# A nanobody interface with a YdhG-like domain-containing protein

## The starting design and its pose

The starting design is a 114-residue nanobody (VHH) that sits against strands and loops of its target, a YdhG-like domain-containing protein. All structures and outcomes here are computed rather than measured, with each change in binding reflecting how a prediction rates that variant's interface.

Target sequence: MYEQKTRENDKSVEEFIENVDSPKKRQDAYRLIEIFEDTSRYKAKMWGESIIGFGSYHYKYKTGHEGDAPLVGFSPRKAKISLYFATGDTQRGELLERFGKHTAGKACVYINKLADVDEEVLRELILQSIRFLRNTYPES

Starting nanobody: QVQLVESGGGLVQAGGSLRLSCAASGSDFFALVMGWYRQAPGKQRELVAAINFFMLADYADSVKGRFTLSRDNAKNTVYLQMNSLKPEDTAVYYCNVHNGGSYWGQGTQVTVSS

Structure prediction before any mutation:
């Protein structure tokens, strides 16, 4: 059996944010915590070295591979802030058109700063992602 | 439908390196977990490494420190860098992807000569 090396842990979110070099990015990270906690109803937790996650879900596949991941989260990076939304819903595309300045792949959305985006649309993206994962991986 | 395109296998001498890639494509497809399994002749298929969309990776004990898994969420592509290869790494390597359903590649042969 393999060991899952990266999971929710007890490292201080505040200590991680205080090590982020940019004062503006630190301010954005604390505001993001407020938005994510208020919207998701989960407390911020560190996942691995650099991911601030909210809630969790468990996956287990027929091969026996299993693990845990956050429902939503973000990571302040050197150049950008990564926002993690697990969805392929058509509503996601419509929300992103109203979100503000960003770049997006299938799952991740990247922003330069929080001031570039609409916080109410951010809350909608968070809720949509949680709904998608809860439907895909119902709790047992 | 989900299409998996695997590449990078081949023949290499012990101590060498190979890099496998697997691109998942399809309308509206999003990979929650991507990874690699392998099956040597006469053995059961085993997990090599898997990574979720938060970049949280799991490795089999037999490959830790030698193999590195990474993914590109923009391209739905997973990469397995295999270093310090050994003859016991010889197997067919299969890409595996999950998004609520489970999908498998056709497999790519890796052969490590002594």
């Amino acid at each position: 059996m393999y060991e899952q090396k990266t999971r929710e842990n007890d490292k201080s979110v505040e200590e991680f944010i205080e090590n982020v070099d940019s004062p503006k990015k630190r301010q954005d990270a604390y505001r993001l915590i407020e938005i994510f906690e208020d919207t998701s109803r989960y407390k911020a937790k560190m996942w691995g070295e650099s991911i601030i996650g909210f809630g969790s879900y468990h996956y287990k596949y027929k091969t026996g591979h299993e693990g845990d991941a956050p429902l939503v989260g973000f990571s302040p990076r050197k150049a950008k802030i990564s926002l993690y939304f697990a969805t392929g819903d058509t509503q996601r595309g419509e929300l992103l058109e109203r979100f503000g300045k960003h770049t997006a792949g299938k799952a991740c959305v990247y922003i330069n700063k929080l001031a570039d985006v609409d916080e109410e649309v951010l809350r909608e993206l968070i809720l949509q992602s949680i709904r998608f994962l809860r439907n895909t991986y119902p709790e047992s | 439908q989900v299409q998996l395109v695997e590449s990078g296998g081949g023949l290499v001498q012990a101590g060498g390196s190979l890099r496998l890639s697997c691109a998942a494509s399809g309308s509206d497809f999003f990979a929650l977990v991507m990874g690699w399994y392998r099956q040597a002749p006469g053995k059961q298929r085993e997990l090599v490494a898997a990574i979720n969309f938060f970049m949280l990776a799991d490795y089999a004990d037999s490959v830790k420190g030698r193999f590195t898994l990474s993914r590109d969420n923009a391209k739905n592509t997973v990469y397995l860098q295999m270093n310090s290869l050994k003859p016991e790494d010889t197997a067919v390597y299969y890409c595996n992807v999950h998004n609520g359903g489970s999908y498998w590649g056709q497999g790519t042969q890796v052969t490590v000569s002594s």

Numbering is sequential along each chain and follows no antibody scheme. In the binder's CDR2, Phe53 and Phe54 lie against target Tyr84 and its surroundings, Leu56 meets target Trp47, and Asp58 hydrogen-bonds to target His65. In CDR1, Phe30 rests near target Ala107, Leu32 against target Tyr137, and Val33 against target Tyr59 and Tyr61. CDR3 contributes His98, and several framework residues extend the interface. Mutations always refer to the binder, and each trial is compared with the baseline, the best design so far.

## CDR2 and the surrounding contacts

Trial 1 introduces F53W, where the phenylalanine touches target Tyr84, Ala86 and Ala107. The variant is annotated as affinity-enhancing in the prediction and becomes the baseline. Trp53 keeps those partners, adds target Phe85 and hydrogen-bonds to target Tyr57, although binder Phe54 leaves target Gly73. The indole probably suits this site because it offers both a broader ring surface and an NH donor.

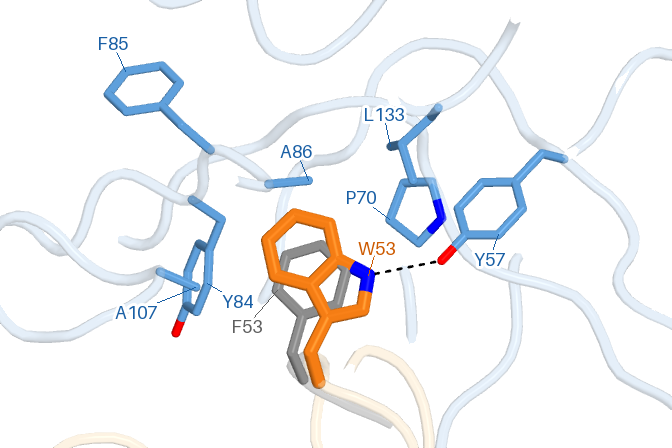
F53W, with the old side chain in gray, the new one in orange, and target residues including Tyr57, Tyr84 and Phe85 in blue. Each close-up shows one of several predicted models, with close polar atoms joined by dashes; the text goes by what most predictions agree on, which may be fewer bonds.

Trial 2 tests L56V/Y59T. Binder Leu56 rests against target Thr6 and Trp47, while binder Tyr59 only grazes the target's N-terminus. Binding is expected to decrease sharply relative to the baseline, which is kept. The variant cannot be placed reliably, so its contacts are unknown. Valine may be too short to reach Trp47, but the effects of the two mutations cannot be separated.

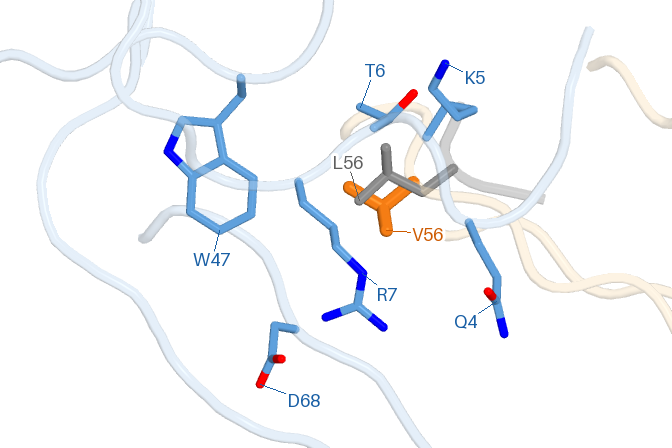
L56V near target Thr6, Trp47 and Asp68.

Trial 3 makes F54E/D58E. Phe54 contacts target Ile51, Pro70 and Tyr84, and Asp58 touches target Tyr2 and Gln4 while bonding to His65. If these mutations go ahead, the baseline is predicted to be by far the better binder, so it stays. No dependable complex emerges. A carboxylate in the largely nonpolar site of residue 54 is a likely cost, though D58E may contribute.

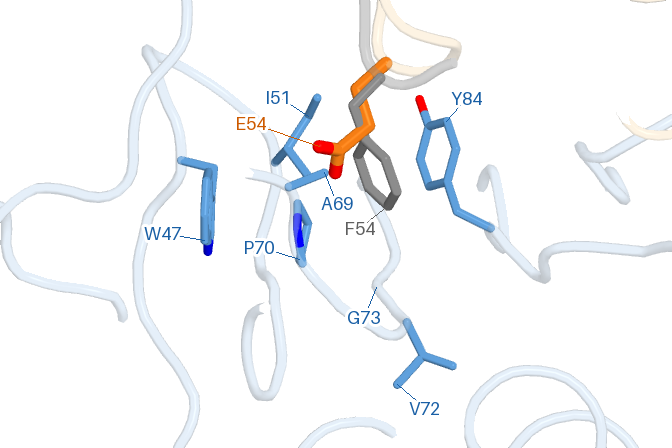
F54E laid onto the earlier design's pose, beside target Ile51, Pro70 and Tyr84.

Trial 4 applies D28V/L56T. Asp28, in CDR1, brushes target Gly88, and Leu56 meets target Thr6 and Trp47. The modelled interface is plausibly much less stable, and the pair is discarded. The binding geometry is again uncertain. As in trial 2, a shorter, β-branched residue replaces Leu56, suggesting that leucine's reach matters, although neither trial isolates it.

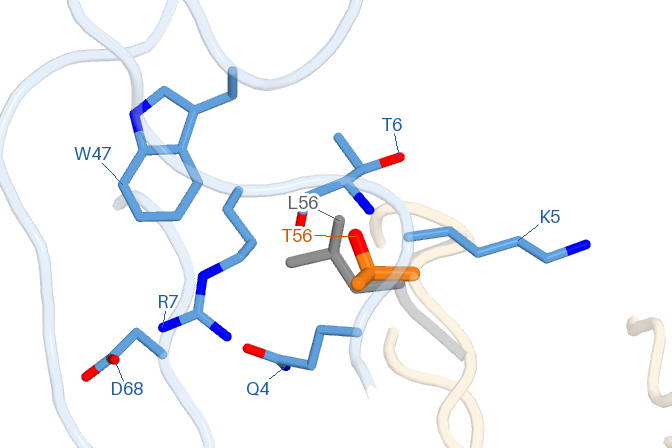
L56T superimposed on the earlier design's pose, with target Thr6 and Trp47.

Trial 5, D58G, removes the side chain that touches target Tyr2 and Gln4 and bonds to His65. With it in place, the binder appears to match the baseline in predicted binding, and the mutation is not adopted. The Gly58 backbone hydrogen-bonds to target Tyr2, while binder Asn52 meets target Tyr59 and Phe54 regains target Gly73. These contacts may offset the loss, or the aspartate may contribute little.

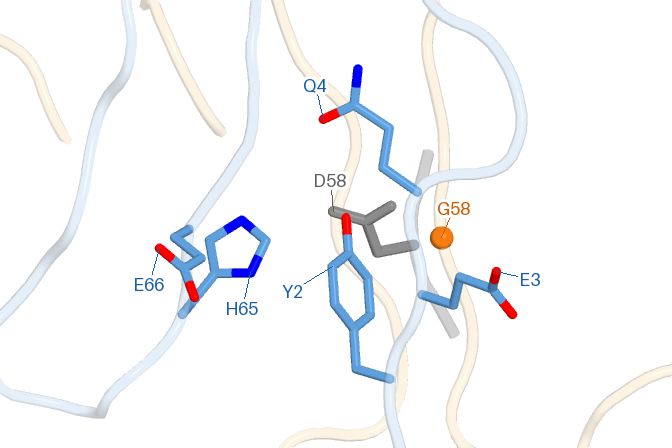
D58G beside target Tyr2, Gln4 and His65.

Trial 6 tests F29L/W53F. Phe29, in CDR1, skims target Lys106, while Trp53 bonds to target Tyr57 and covers Tyr84, Phe85, Ala86 and Ala107. The variant is predicted to be strongly affinity-lowering and is set aside. Leu29 still only skims Lys106, and Phe53 meets target Tyr84, Ala107 and Cys108 without the hydrogen bond. The nanobody shifts, parting Phe30, Leu32 and Asp58 from target Lys106, Leu133 and Gln4, respectively. Reversing trial 1 probably explains part of the drop, and F29L may add to it.

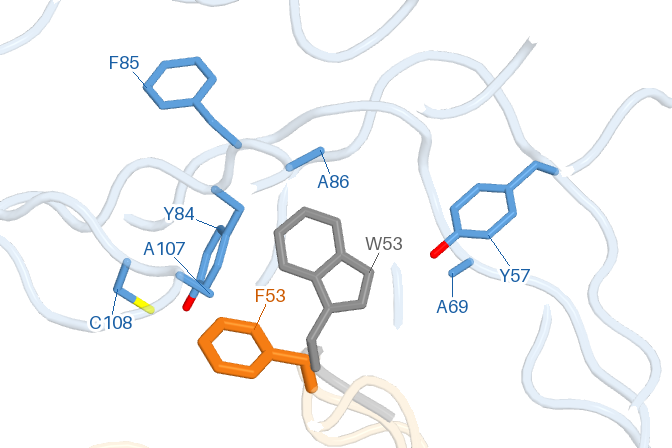
W53F among target Tyr57, Tyr84, Ala107 and Cys108.

Trial 7 introduces F54L, replacing the ring that lies against target Ile51, Pro70 and Tyr84. Once this variant is considered, binding is expected to decrease, so Phe54 stays. Leucine retains Pro70 and Tyr84 but misses Ile51, and binder Leu56 loses target Trp47. Nonpolar character alone seems insufficient here, and leucine's shape may fit poorly.

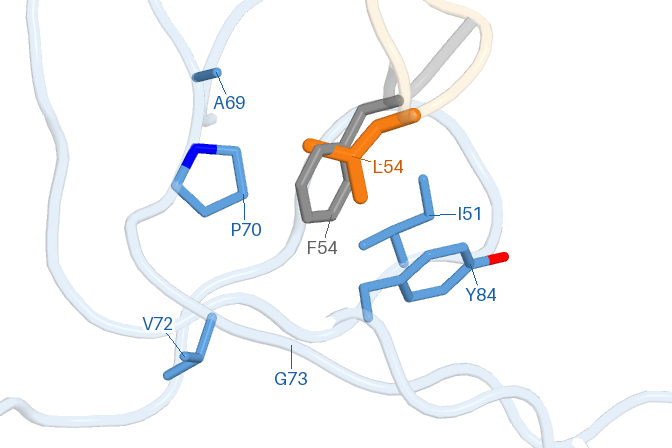
F54L facing target Ile51, Pro70 and Tyr84.

Trial 8 makes A57E/H98F. Ala57 has only marginal contact with target Lys5, and His98 in CDR3 leans on target Tyr61. If the pair goes ahead, the baseline is predicted to remain much the better binder, and it is retained. The prediction settles on no reliable arrangement, so contacts cannot explain the loss or assign it to either mutation.

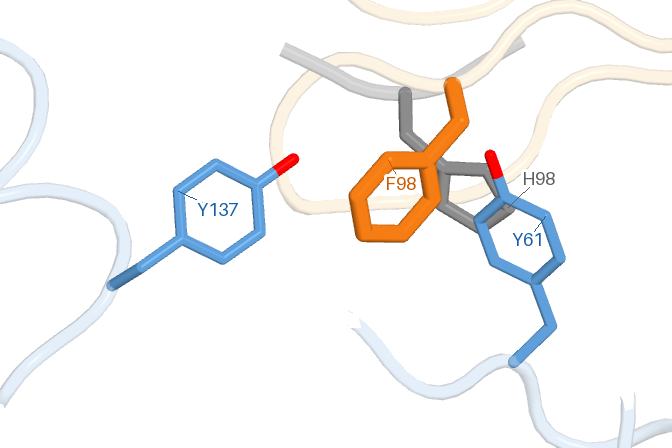
H98F with target Tyr61 and Tyr137.

## CDR1 and the adjoining CDR2 tip

Trial 9 applies F30V/F54V. Phe30 touches target Lys106 and Ala107, and Phe54 touches target Ile51, Pro70 and Tyr84. The modelled interface is plausibly more stable, and both mutations enter the baseline. Val30 sits against target Ala86, Thr87 and Ala107, Val54 keeps Pro70 and Tyr84, and binder framework Asn73 gains a main-chain hydrogen bond with target Lys106. Less bulk may let the backbones approach, but neither valine can be credited alone.

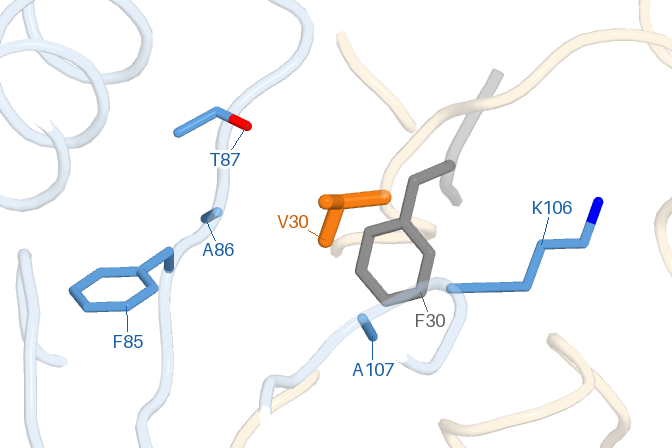
F30V beside target Ala86, Thr87, Lys106 and Ala107.

Trial 10 tests L32M, where leucine nestles against target Phe132, Leu133 and Tyr137, at the end of a helix. With methionine in place, the binder is predicted to underperform the baseline, and leucine is kept. Met32 contacts target Ala86 instead, while binder Val30 loses that partner. The flexible, unbranched chain apparently trades a well-matched hydrophobic patch for a surface already covered.

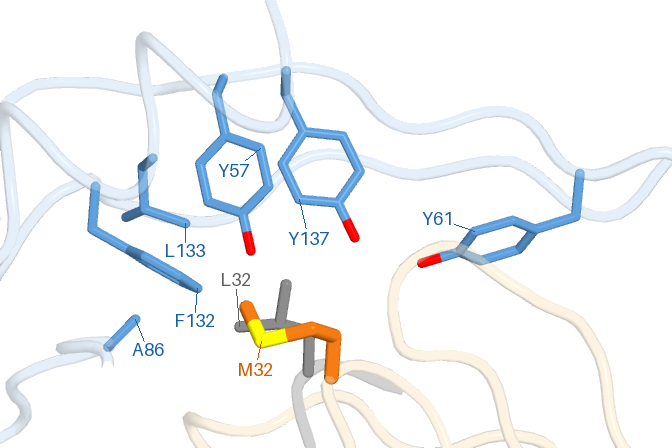
L32M with target Ala86, Phe132, Leu133 and Tyr137.

Trial 11 introduces M55G at a CDR2 position with no persistent target contact. The variant is annotated as affinity-enhancing in the prediction and is carried forward. Gly55 has no lasting partner either, and binder Leu32 loses target Phe132, so the contacts do not explain the gain. Glycine might ease the backbone turn between binder Val54 and Leu56.

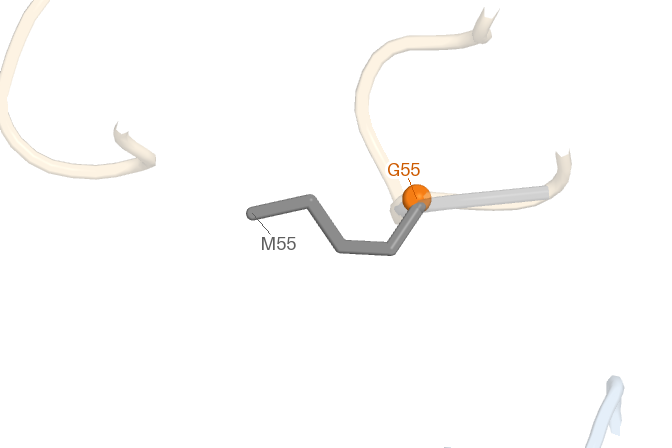
M55G, with no target residue near enough to be drawn.

Trial 12 makes L32Y, with the leucine now resting on target Leu133 and Tyr137. Binding is expected to fall steeply relative to the baseline, which stands. Tyr32 touches target Ala86 and Phe132 and hydrogen-bonds to the Thr87 backbone, but leaves both of leucine's partners, and binder Val30 again loses Ala86. The ring is probably too large for leucine's place, and the new bond does not appear to compensate.

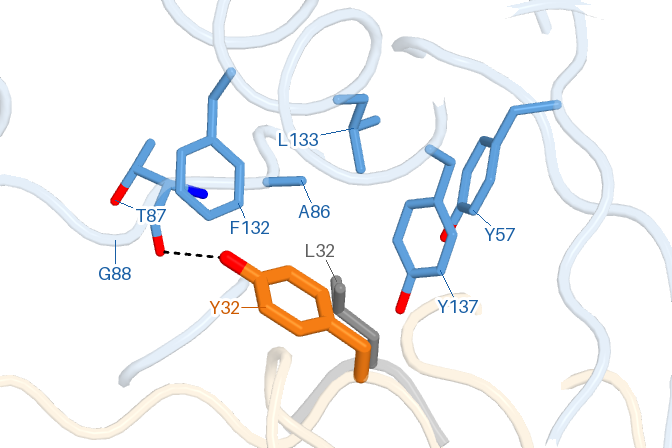
L32Y among target Ala86, Thr87, Phe132 and Leu133.

Trial 13 tries L32T at the same contact with target Leu133 and Tyr137. If it goes ahead, the baseline is predicted to bind far better, so Leu32 remains. Thr32 hydrogen-bonds to Tyr137 but no longer reaches Leu133, and binder Asn73 separates from target Cys108. Methionine, tyrosine and threonine all give up Leu133, suggesting that a nonpolar fit against this helix matters more than an added hydrogen bond.

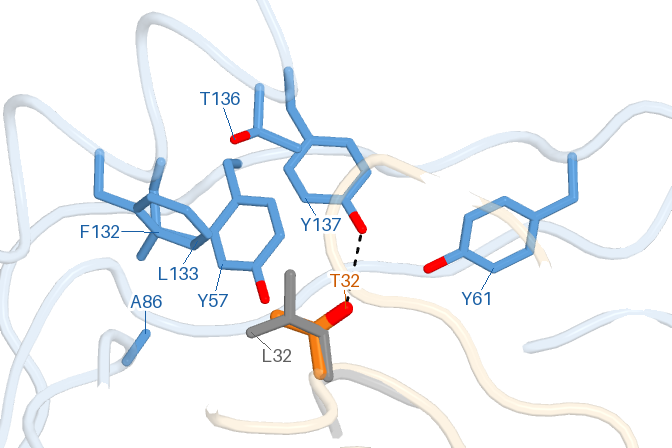
L32T near target Leu133, Thr136 and Tyr137.

Trial 14 applies F29I/V54L. Phe29 lightly brushes target Gly88 and Lys106, and Val54 in this baseline contacts target Ile51, Pro70 and Tyr84. The computed interface is plausibly far less stable, and neither mutation is kept. Ile29 makes no sustained contact, while Leu54 keeps valine's partners. Binder Leu32 gains target Phe132 and Leu56 gains target Ile51, but Asn52 loses its hydrogen bond to the target Asp68 backbone. Leucine at 54 may disturb neighboring CDR2 residues, as trial 7 also suggests, and Phe29 may help shape CDR1.

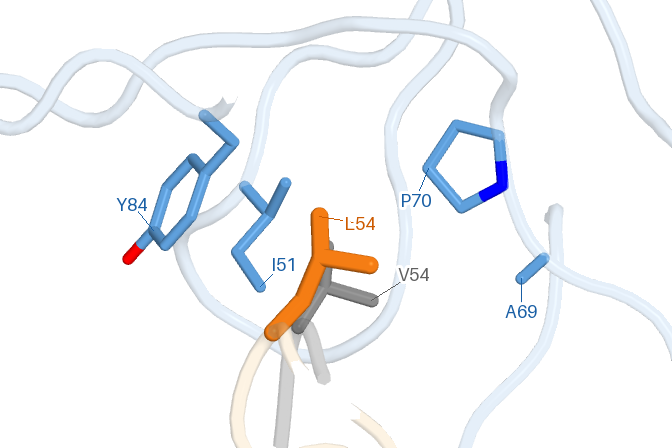
V54L against target Ile51, Ala69, Pro70 and Tyr84.

Trial 15 introduces V33Q, where valine lies against target Tyr59 and Tyr61. With glutamine in place, the binder appears to trail the baseline in predicted binding, and valine stays. Gln33 keeps both tyrosines and reaches target His65, and binder Asp28 forms a salt bridge with target Lys106. However, Asn52 again loses its bond to target Asp68. That loss, or the cost of partly burying an amide, may outweigh the additions.

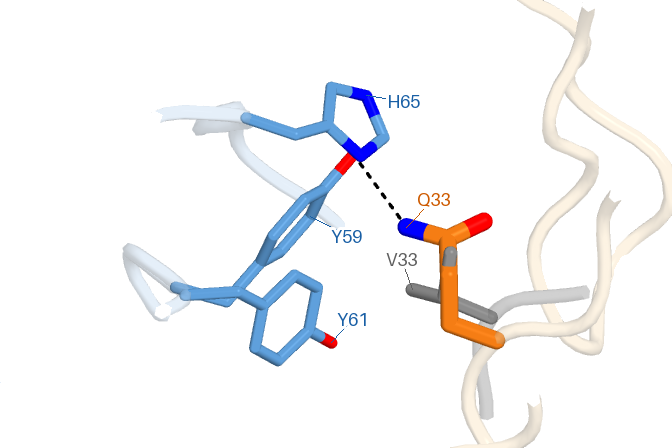
V33Q beside target Tyr59, Tyr61 and His65.

## The polar contacts of CDR2

Trial 16 tests N52F/W53D. Asn52 bonds to the target Asp68 backbone, while Trp53 bonds to target Tyr57 and contacts Leu71, Tyr84, Phe85 and Ala86. The variant is computed to be strongly affinity-lowering and is dropped. No trustworthy bound structure results. Phenylalanine cannot supply asparagine's hydrogen bond, and aspartate brings charge where a large ring sat, so either could be responsible.

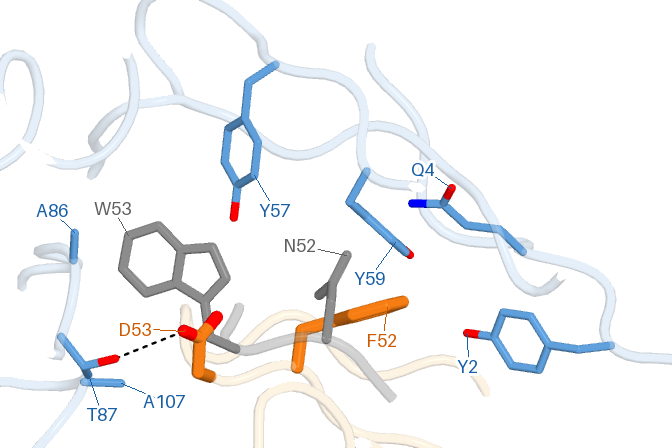
N52F/W53D with target Tyr57, Tyr59, Ala86 and Ala107.

Trial 17 makes W53R/D58Q. Trp53 occupies the same site by target Tyr57 and Tyr84, and Asp58 touches target Tyr2 and bonds to His65. Binding is expected to decrease greatly, leaving the baseline unchanged. Arg53 touches target Tyr84 and Ala107 and bonds to the Phe85 and Ala107 backbones, while Gln58 bonds to target His65 and the Glu66 backbone. Binder Gly26, Phe29 and Ala31 engage target Lys106, but Leu32 loses target Leu133 and Asn73 loses target Cys108. The added polar contacts probably cannot replace the lost nonpolar fit, though neither mutation is isolated.

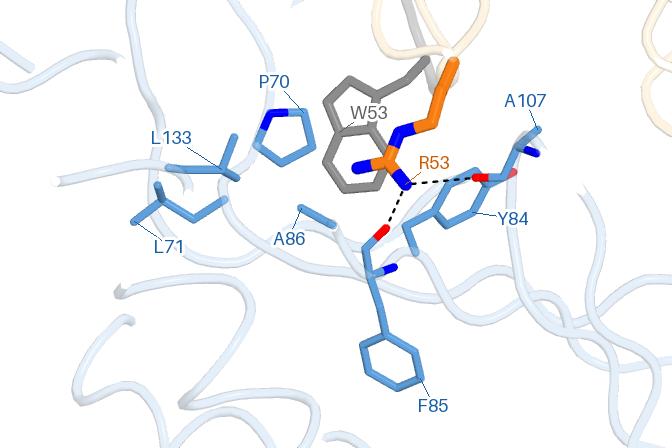
W53R among target Leu71, Tyr84, Phe85 and Ala107.

## The interface as a whole

The best design, obtained in trial 11, carries F30V/F53W/F54V/M55G. It is predicted to bind far better than the starting nanobody, and its interface is modelled with confidence.

Final nanobody: QVQLVESGGGLVQAGGSLRLSCAASGSDFVALVMGWYRQAPGKQRELVAAINWVGLADYADSVKGRFTLSRDNAKNTVYLQMNSLKPEDTAVYYCNVHNGGSYWGQGTQVTVSS

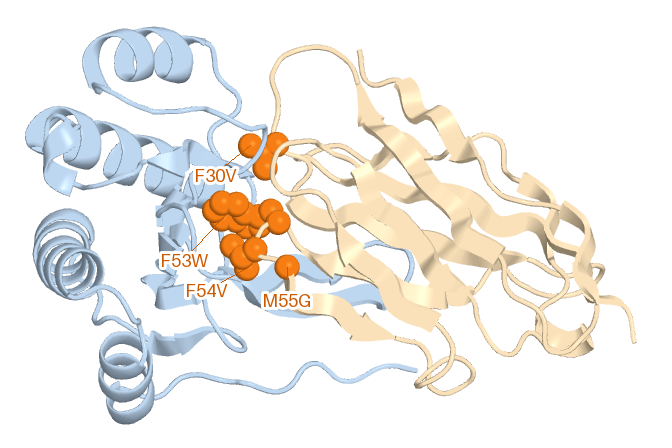
The final complex, with the target in pale blue, the binder in pale orange and the side chains that differ from the start as orange spheres.

The predictions favor a binder whose nonpolar side chains closely match the target's shape. The clearest preferences are tryptophan at binder position 53, covering the surface around target Tyr84 and bonding to Tyr57, and leucine at 32, against target Leu133 and Tyr137. Valine is preferred to glutamine at 33, against target Tyr59 and Tyr61. Valines at 30 and 54 are favored as a pair, and glycine at 55 helps without a steady contact. Keeping binder Leu56 on target Trp47 and Asn52 on the target Asp68 backbone also looks favorable, on less direct evidence, whereas position 58 tolerates glycine.

The predictions disfavor leucine at 54 and longer, aromatic or polar replacements at 32. They also disfavor variants with a charge at 53 or 54, although these are seen only alongside other mutations. Extra hydrogen bonds or salt bridges are not expected to help when they displace the existing fit of CDR1 and CDR2.